Target, a MarR-type helix-turn-helix domain-containing protein from Bacillota: MDDSLHYLIMANQMLVQKALLYKLKDTGLTIGQPKILDYLSRHNGSNQKEIAKACFLEAGSLTTILNKMEEKGLIRRQILNGNRRSFHIFMTEEGKKKQQLVSEAFSEIERKAVEGISKEEMEGFLSVYQKIYANLLDEAGSSSINKKTDQ

Starting design, a 68-residue minibinder: QSSKYSFTREEVEQAMRDIEEDARDALAIYGRKLESASGEEAEKILESVAKVLAKKEYETNFLLSLLQ

The two are predicted to dock like this:
Amino acid sequence: MDDSLHYLIMANQMLVQKALLYKLKDTGLTIGQPKILDYLSRHNGSNQKEIAKACFLEAGSLTTILNKMEEKGLIRRQILNGNRRSFHIFMTEEGKKKQQLVSEAFSEIERKAVEGISKEEMEGFLSVYQKIYANLLDEAGSSSINKKTDQ
Amino acid sequence: QSSKYSFTREEVEQAMRDIEEDARDALAIYGRKLESASGEEAEKILESVAKVLAKKEYETNFLLSLLQ
């Protein structure tokens, strides 16, 4: 029972989220902002639709989060290549500093979570877990939030 | 392990105020859109409202669990 797939998924998510909130409590980041910074660290310049899809956020909720991030000076919006209908979201220098704190927090949480697990075991687990993620994504309603239903 | 990551009541209350503000602002966006929407467009907006409320409920319950 305590080692069921559904229990471990739910429990690990809550444990990681609690640890992350604790490690970031003096940064001024609100609960929704770290994952956006984490995404932008590898996808700087993404538009709002791409961010919403990747972060599993409903569009209006993402709009309010991004507005507050801009107010805090963490991001800026920019039109690229003369396309006035497409704003791309970039981290500012302050946003990059906060992103580094986010990256460090995740790295520490993960380092402790994987203590005593071999590289081979971790690679095998991630391979299996990515298949589980793909199956859940295929079935999930996250595409309806992002209007991906034509896949 | 939960005792290692403790939170004050004020820290949790501030986080709750932050998610309340985000939810309120998102609902205001959809409220304005509903003023000029009908039929299928209005239904999609109401689905989005439900998702805002579900996210708020989830985050509130998570934050309250930090006080236990």

The site ran from a target helix bearing K18, L21 and Y22, across loop residues T30, I31, L57 and E58, to another helix bearing G60, T64 and K68. The binder met it with an N-terminal loop and two helices. All structures and binding outcomes described here were computed, not measured. Substitutions always refer to the binder.

## Design 1

K4Y, F7D, A26Y and Y58S together greatly reduced predicted binding relative to the starting design. Binder F7 had rested against target K18, L21 and Y22, a largely nonpolar surface that probably suits aspartate poorly. The variant could not be placed reliably, however, so the cause remained uncertain. The starting sequence stayed as the working design.

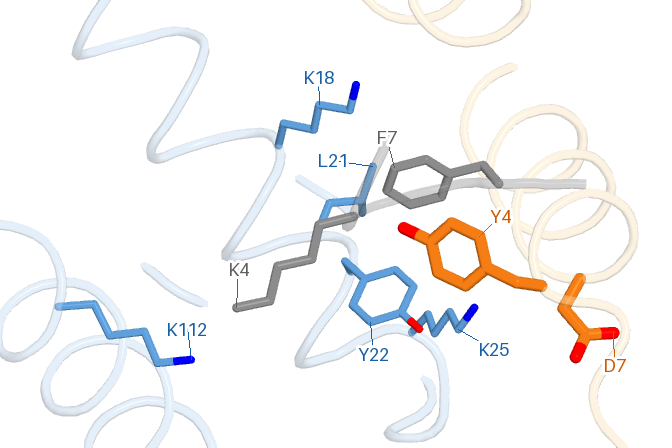
F7D and K4Y overlaid on the earlier pose near target K18, L21, Y22 and K112, with old side chains gray, new ones orange and target residues blue. Only one of the repeated predictions is pictured each time, with dashes for its possible hydrogen bonds; the discussion ignores those that don't recur across predictions.

## Design 2

The combination of A26Q, Y30E, S48K and F62T was expected to hurt severely, and no dependable complex emerged. Binder F62 had lain against target Q17, K18 and I31, while binder Y30 had hydrogen-bonded to target E58. Losing both rings, or bringing a negative charge beside E58, may have contributed.

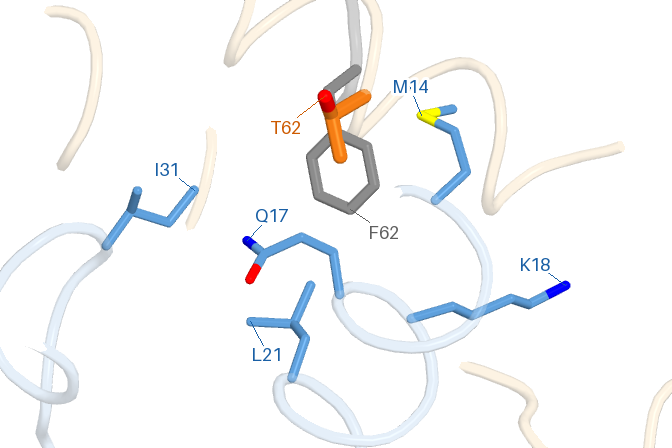
F62T with target Q17, K18, L21 and I31.

## Design 3

With Y5I, E21Y and Y30K, predicted binding was sharply reduced. The substitutions replaced the binder side chains facing target Y22, K68 and E58, respectively. Lysine could in principle pair with E58, but lacks the flat ring that had covered target G60. The new arrangement was too uncertain to interpret.

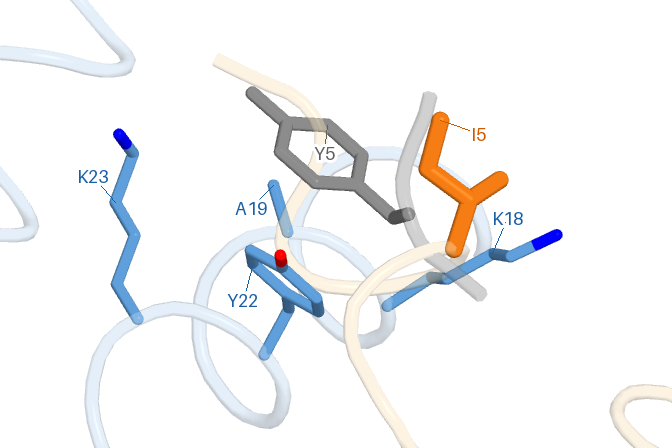
Y5I overlaid on the earlier pose beside target K18, A19 and Y22.

## Design 4

K51M alone improved predicted binding. Both lysine and methionine at this position in the second helix leaned against target E58, and the lysine had formed no salt bridge despite its opposite charge. Methionine may have offered similar packing without the cost of partly burying a charge. This variant became the working design.

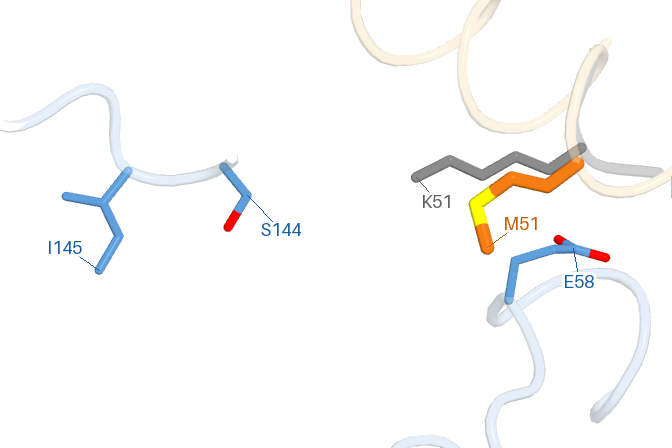
K51M with target E58, S144 and I145.

## Design 5

The single substitution E21H was expected to hurt and was not kept. Glutamate in the binder's first helix had sat against target K68, whereas histidine only grazed it. An acidic side chain probably complements that lysine better than a mostly neutral ring.

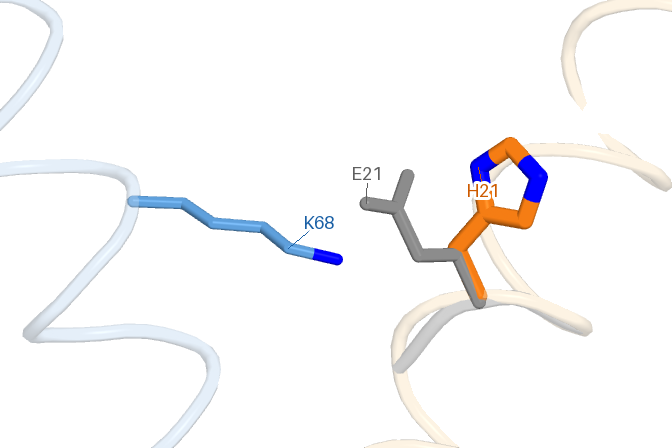
E21H beside target K68.

## Design 6

K56F left predicted binding essentially unchanged. Neither side chain at this second-helix position made lasting contact with the target, which plausibly explains why so different a chemistry mattered so little. The working design retained K56.

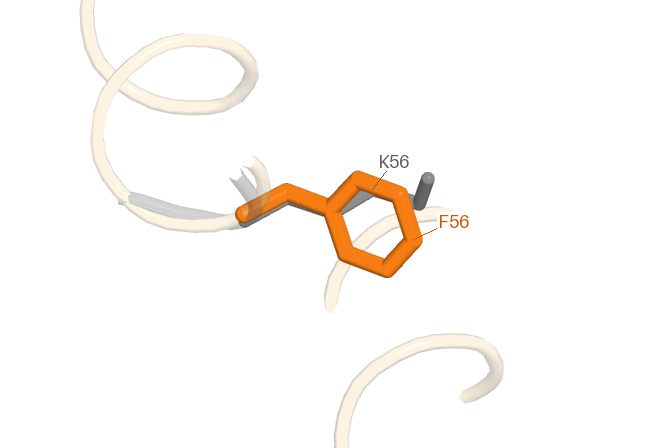
K56F, with no target residue near enough to be drawn.

## Design 7

Combining Y5D, D22Q, A26Q and L66A strongly reduced predicted binding and left the binder's placement unresolved. Binder Y5 had covered target K18, A19 and Y22, binder L66 had also touched K18, and binder D22 had formed a salt bridge with target K68. Lost packing and lost charge pairing were both possible causes.

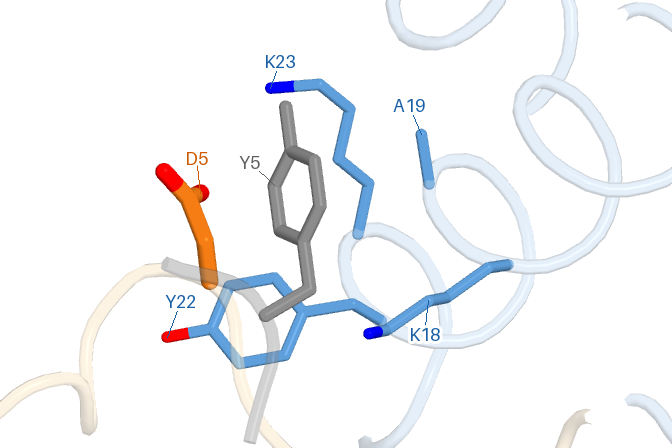
Y5D with target K18, A19 and Y22.

## Design 8

Y5I, I29Q, Y30S and F62E were expected to hurt greatly. The set removed aromatic rings from the binder's loop and both helices, along with the isoleucine beside target T63. No reliable structure was obtained, but stripping nonpolar surface from several patches at once was a likely explanation.

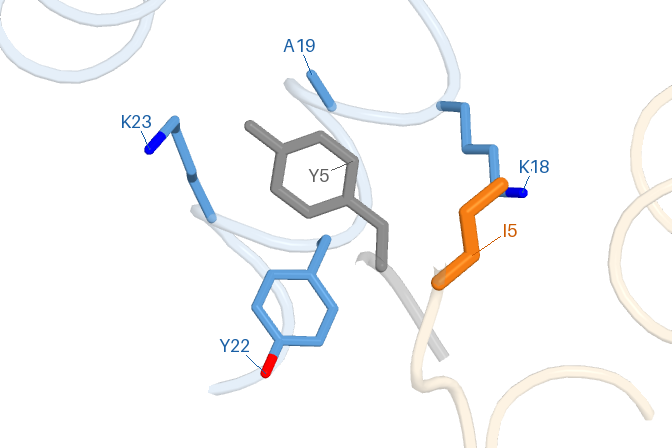
Y5I superimposed on the earlier pose near target K18, A19, Y22 and K23.

## Design 9

A15Q, D22N and K55R together improved predicted binding. Binder A15 had made no lasting contact, but the longer glutamine reached target L21 and T30 and hydrogen-bonded to the backbone of target L29 and I31. Its amide can both donate and accept hydrogen bonds, which suits an exposed loop backbone.

Binder R55 kept the contact with target L57 and added a salt bridge to target E58 and a hydrogen bond to target S61. Binder N22 held target K68 by a hydrogen bond in place of a salt bridge. Binder D25 also lost its bridge to K68, while binder D18 gained one and hydrogen-bonded to target T30. The contributions could not be separated, and all three substitutions entered the working design.

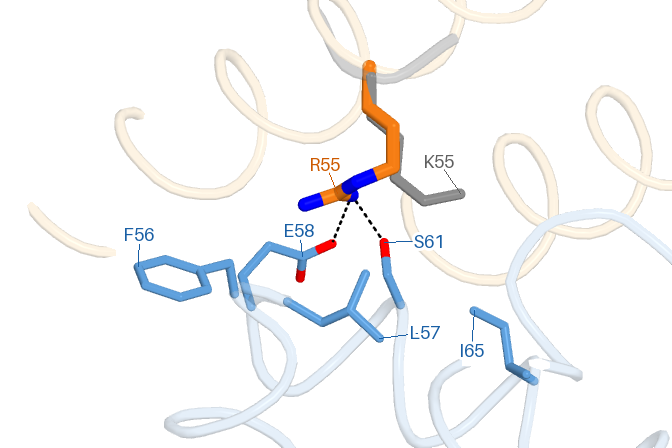
K55R with target L57, E58 and S61.

## Design 10

After S3N, A26S, Y30F and R55P, predicted binding was greatly reduced, with no trustworthy placement. Proline cannot reproduce arginine's bonds to target E58 and S61 and may have distorted the binder's second helix. Phenylalanine also lacks the hydroxyl through which binder Y30 had bonded to target E58 and G60, and the hydrogen bond from binder S3 to target K18 may have been disturbed.

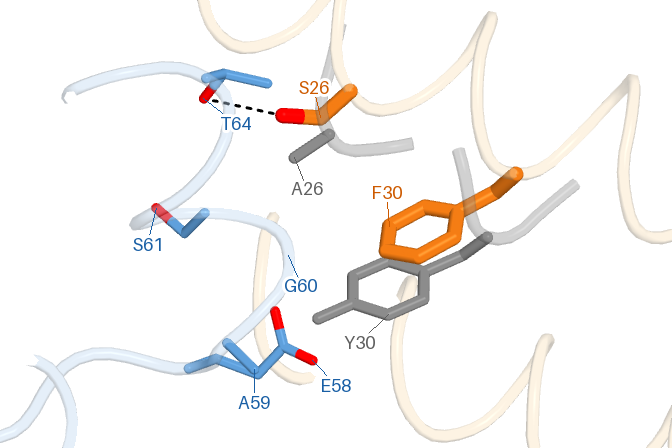
Y30F and A26S with target E58, G60, S61 and T64.

## Design 11

E10A, Y30H and T60I were expected to hurt and were set aside. Binder positions 10 and 60 made no persistent contact before or after, which pointed toward position 30 without proving it responsible. Histidine kept the hydrogen bond to target E58 but lost tyrosine's packing and its bond to the backbone of target G60. A new contact between binder A26 and G60 apparently did not compensate.

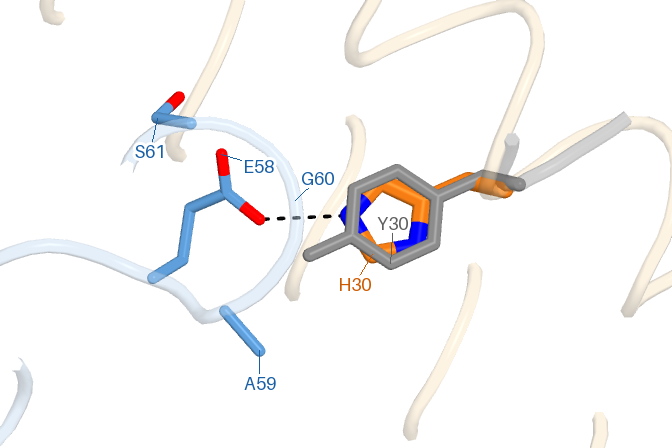
Y30H with target E58, A59, G60 and S61.

## Design 12

F7Y, E11D, D25V and V52R reduced predicted binding by a wide margin. Shortening binder E11 could have strained its salt bridge with target K25, and the other substitutions altered side chains lying against target L21, T64 and E58. Without a credible model of the new complex, the contacts did not explain the size of the loss.

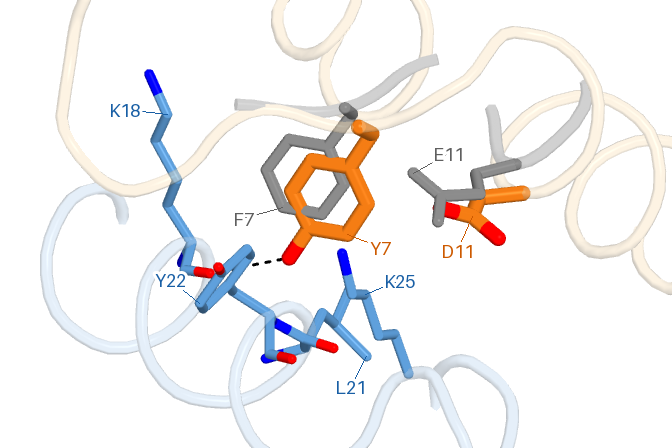
F7Y and E11D with target K18, L21, Y22 and K25.

## Design 13

On its own, Q15K reduced predicted binding. Lysine merely brushed target L21 and lost the backbone hydrogen bonds to target L29 and I31. Binder D18 gave up its bonds to target T30 and K68, and binder S3 its bond to target K18, although binder D25 regained its bridge to K68. This isolated change supported a specific role for glutamine that length alone could not fill.

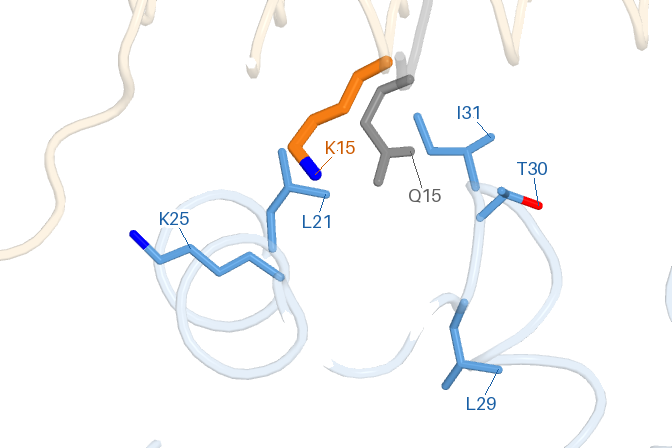
Q15K with target L21, L29, T30 and I31.

## Design 14

Together, Q15T, I29Y and L66W were expected to hurt. The larger binder residues Y29 and W66 added contacts with target G60 and L21, respectively, and binder N22 reached the backbone of target I31. Threonine, however, seemed too short to reach the target loop, and binder D18 again lost its bonds to target T30 and K68. Those losses may have outweighed the gains, and none of the substitutions was kept.

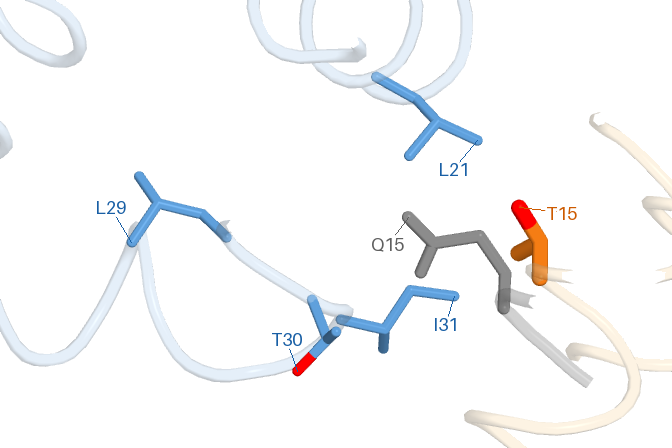
Q15T with target L21, L29, T30 and I31.

## Design 15

S2N, Q14Y, M51L and Y58L were expected to help, and all passed into the working design. Where binder Q14 had made no stable contact, tyrosine lay against target G28 and T30 and hydrogen-bonded to the G28 backbone. Glycine, having no side chain, leaves room for a ring to approach closely. Binder L51 preserved the contact with target E58, while binder N2 and L58 had no lasting partners. Y14 was the most plausible source of the gain, although it was not tested alone.

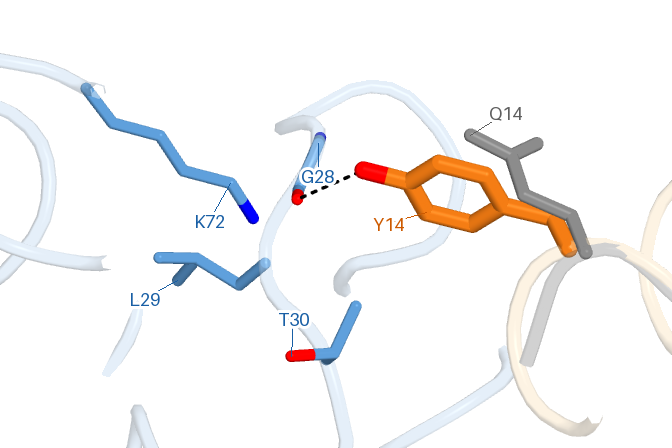
Q14Y with target G28, L29, T30 and K72.

## Design 16

Introducing Q15R, D18F, Y30F and R55N greatly reduced predicted binding. Each replaced a hydrogen-bonding binder side chain, with Q15 and D18 serving the target loop around T30, and Y30 and R55 the region around target E58. Disturbing both regions probably mattered, but the variant's own contacts could not be established.

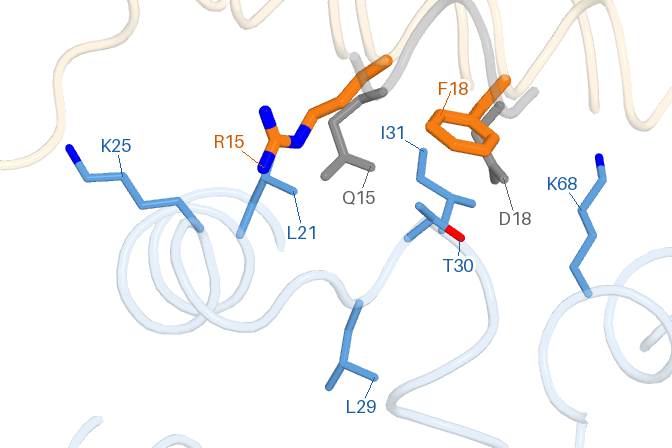
Q15R and D18F with target L21, L29, T30, I31 and K68.

## Final design

Design 15 was the best overall, with a confidently modelled interface and predicted binding greatly improved over the start. It carried S2N, Q14Y, A15Q, D22N, K51L, K55R and Y58L.

Final sequence: QNSKYSFTREEVEYQMRDIEENARDALAIYGRKLESASGEEAEKILESVALVLARKELETNFLLSLLQ

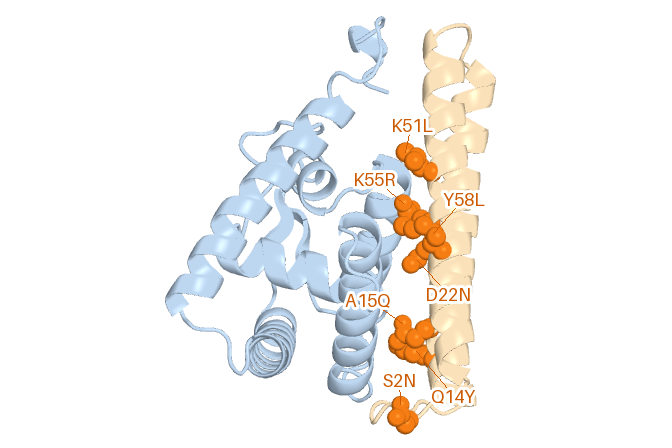
The whole final complex, with the target pale blue, the binder pale orange and side chains that differ from the start as orange spheres.

## What the predictions favored

Along the target loop from G28 to I31, the predictions favored side chains able to reach and hydrogen-bond to the backbone: glutamine at binder position 15 and, less certainly, tyrosine at 14. Around target E58, G60 and S61, they favored binder Y30 for its ring and hydroxyl, binder R55 for charge pairing and hydrogen bonding, and a nonpolar methionine or leucine at binder position 51.

The target surface around K18, L21, Y22 and I31 was best served by large aromatic or aliphatic residues, namely binder Y5, F7, F62 and L66, though these were changed only in combinations. Target K25 and K68 were matched by acidic or amide partners, with binder E11 at the former and binder D18, E21 and N22 at the latter.

The clearest changes to avoid were lysine at binder position 15 and histidine at 21. Combined substitutions also argued against replacing Y30, exchanging the interface rings for small or charged side chains, and placing proline in the second helix.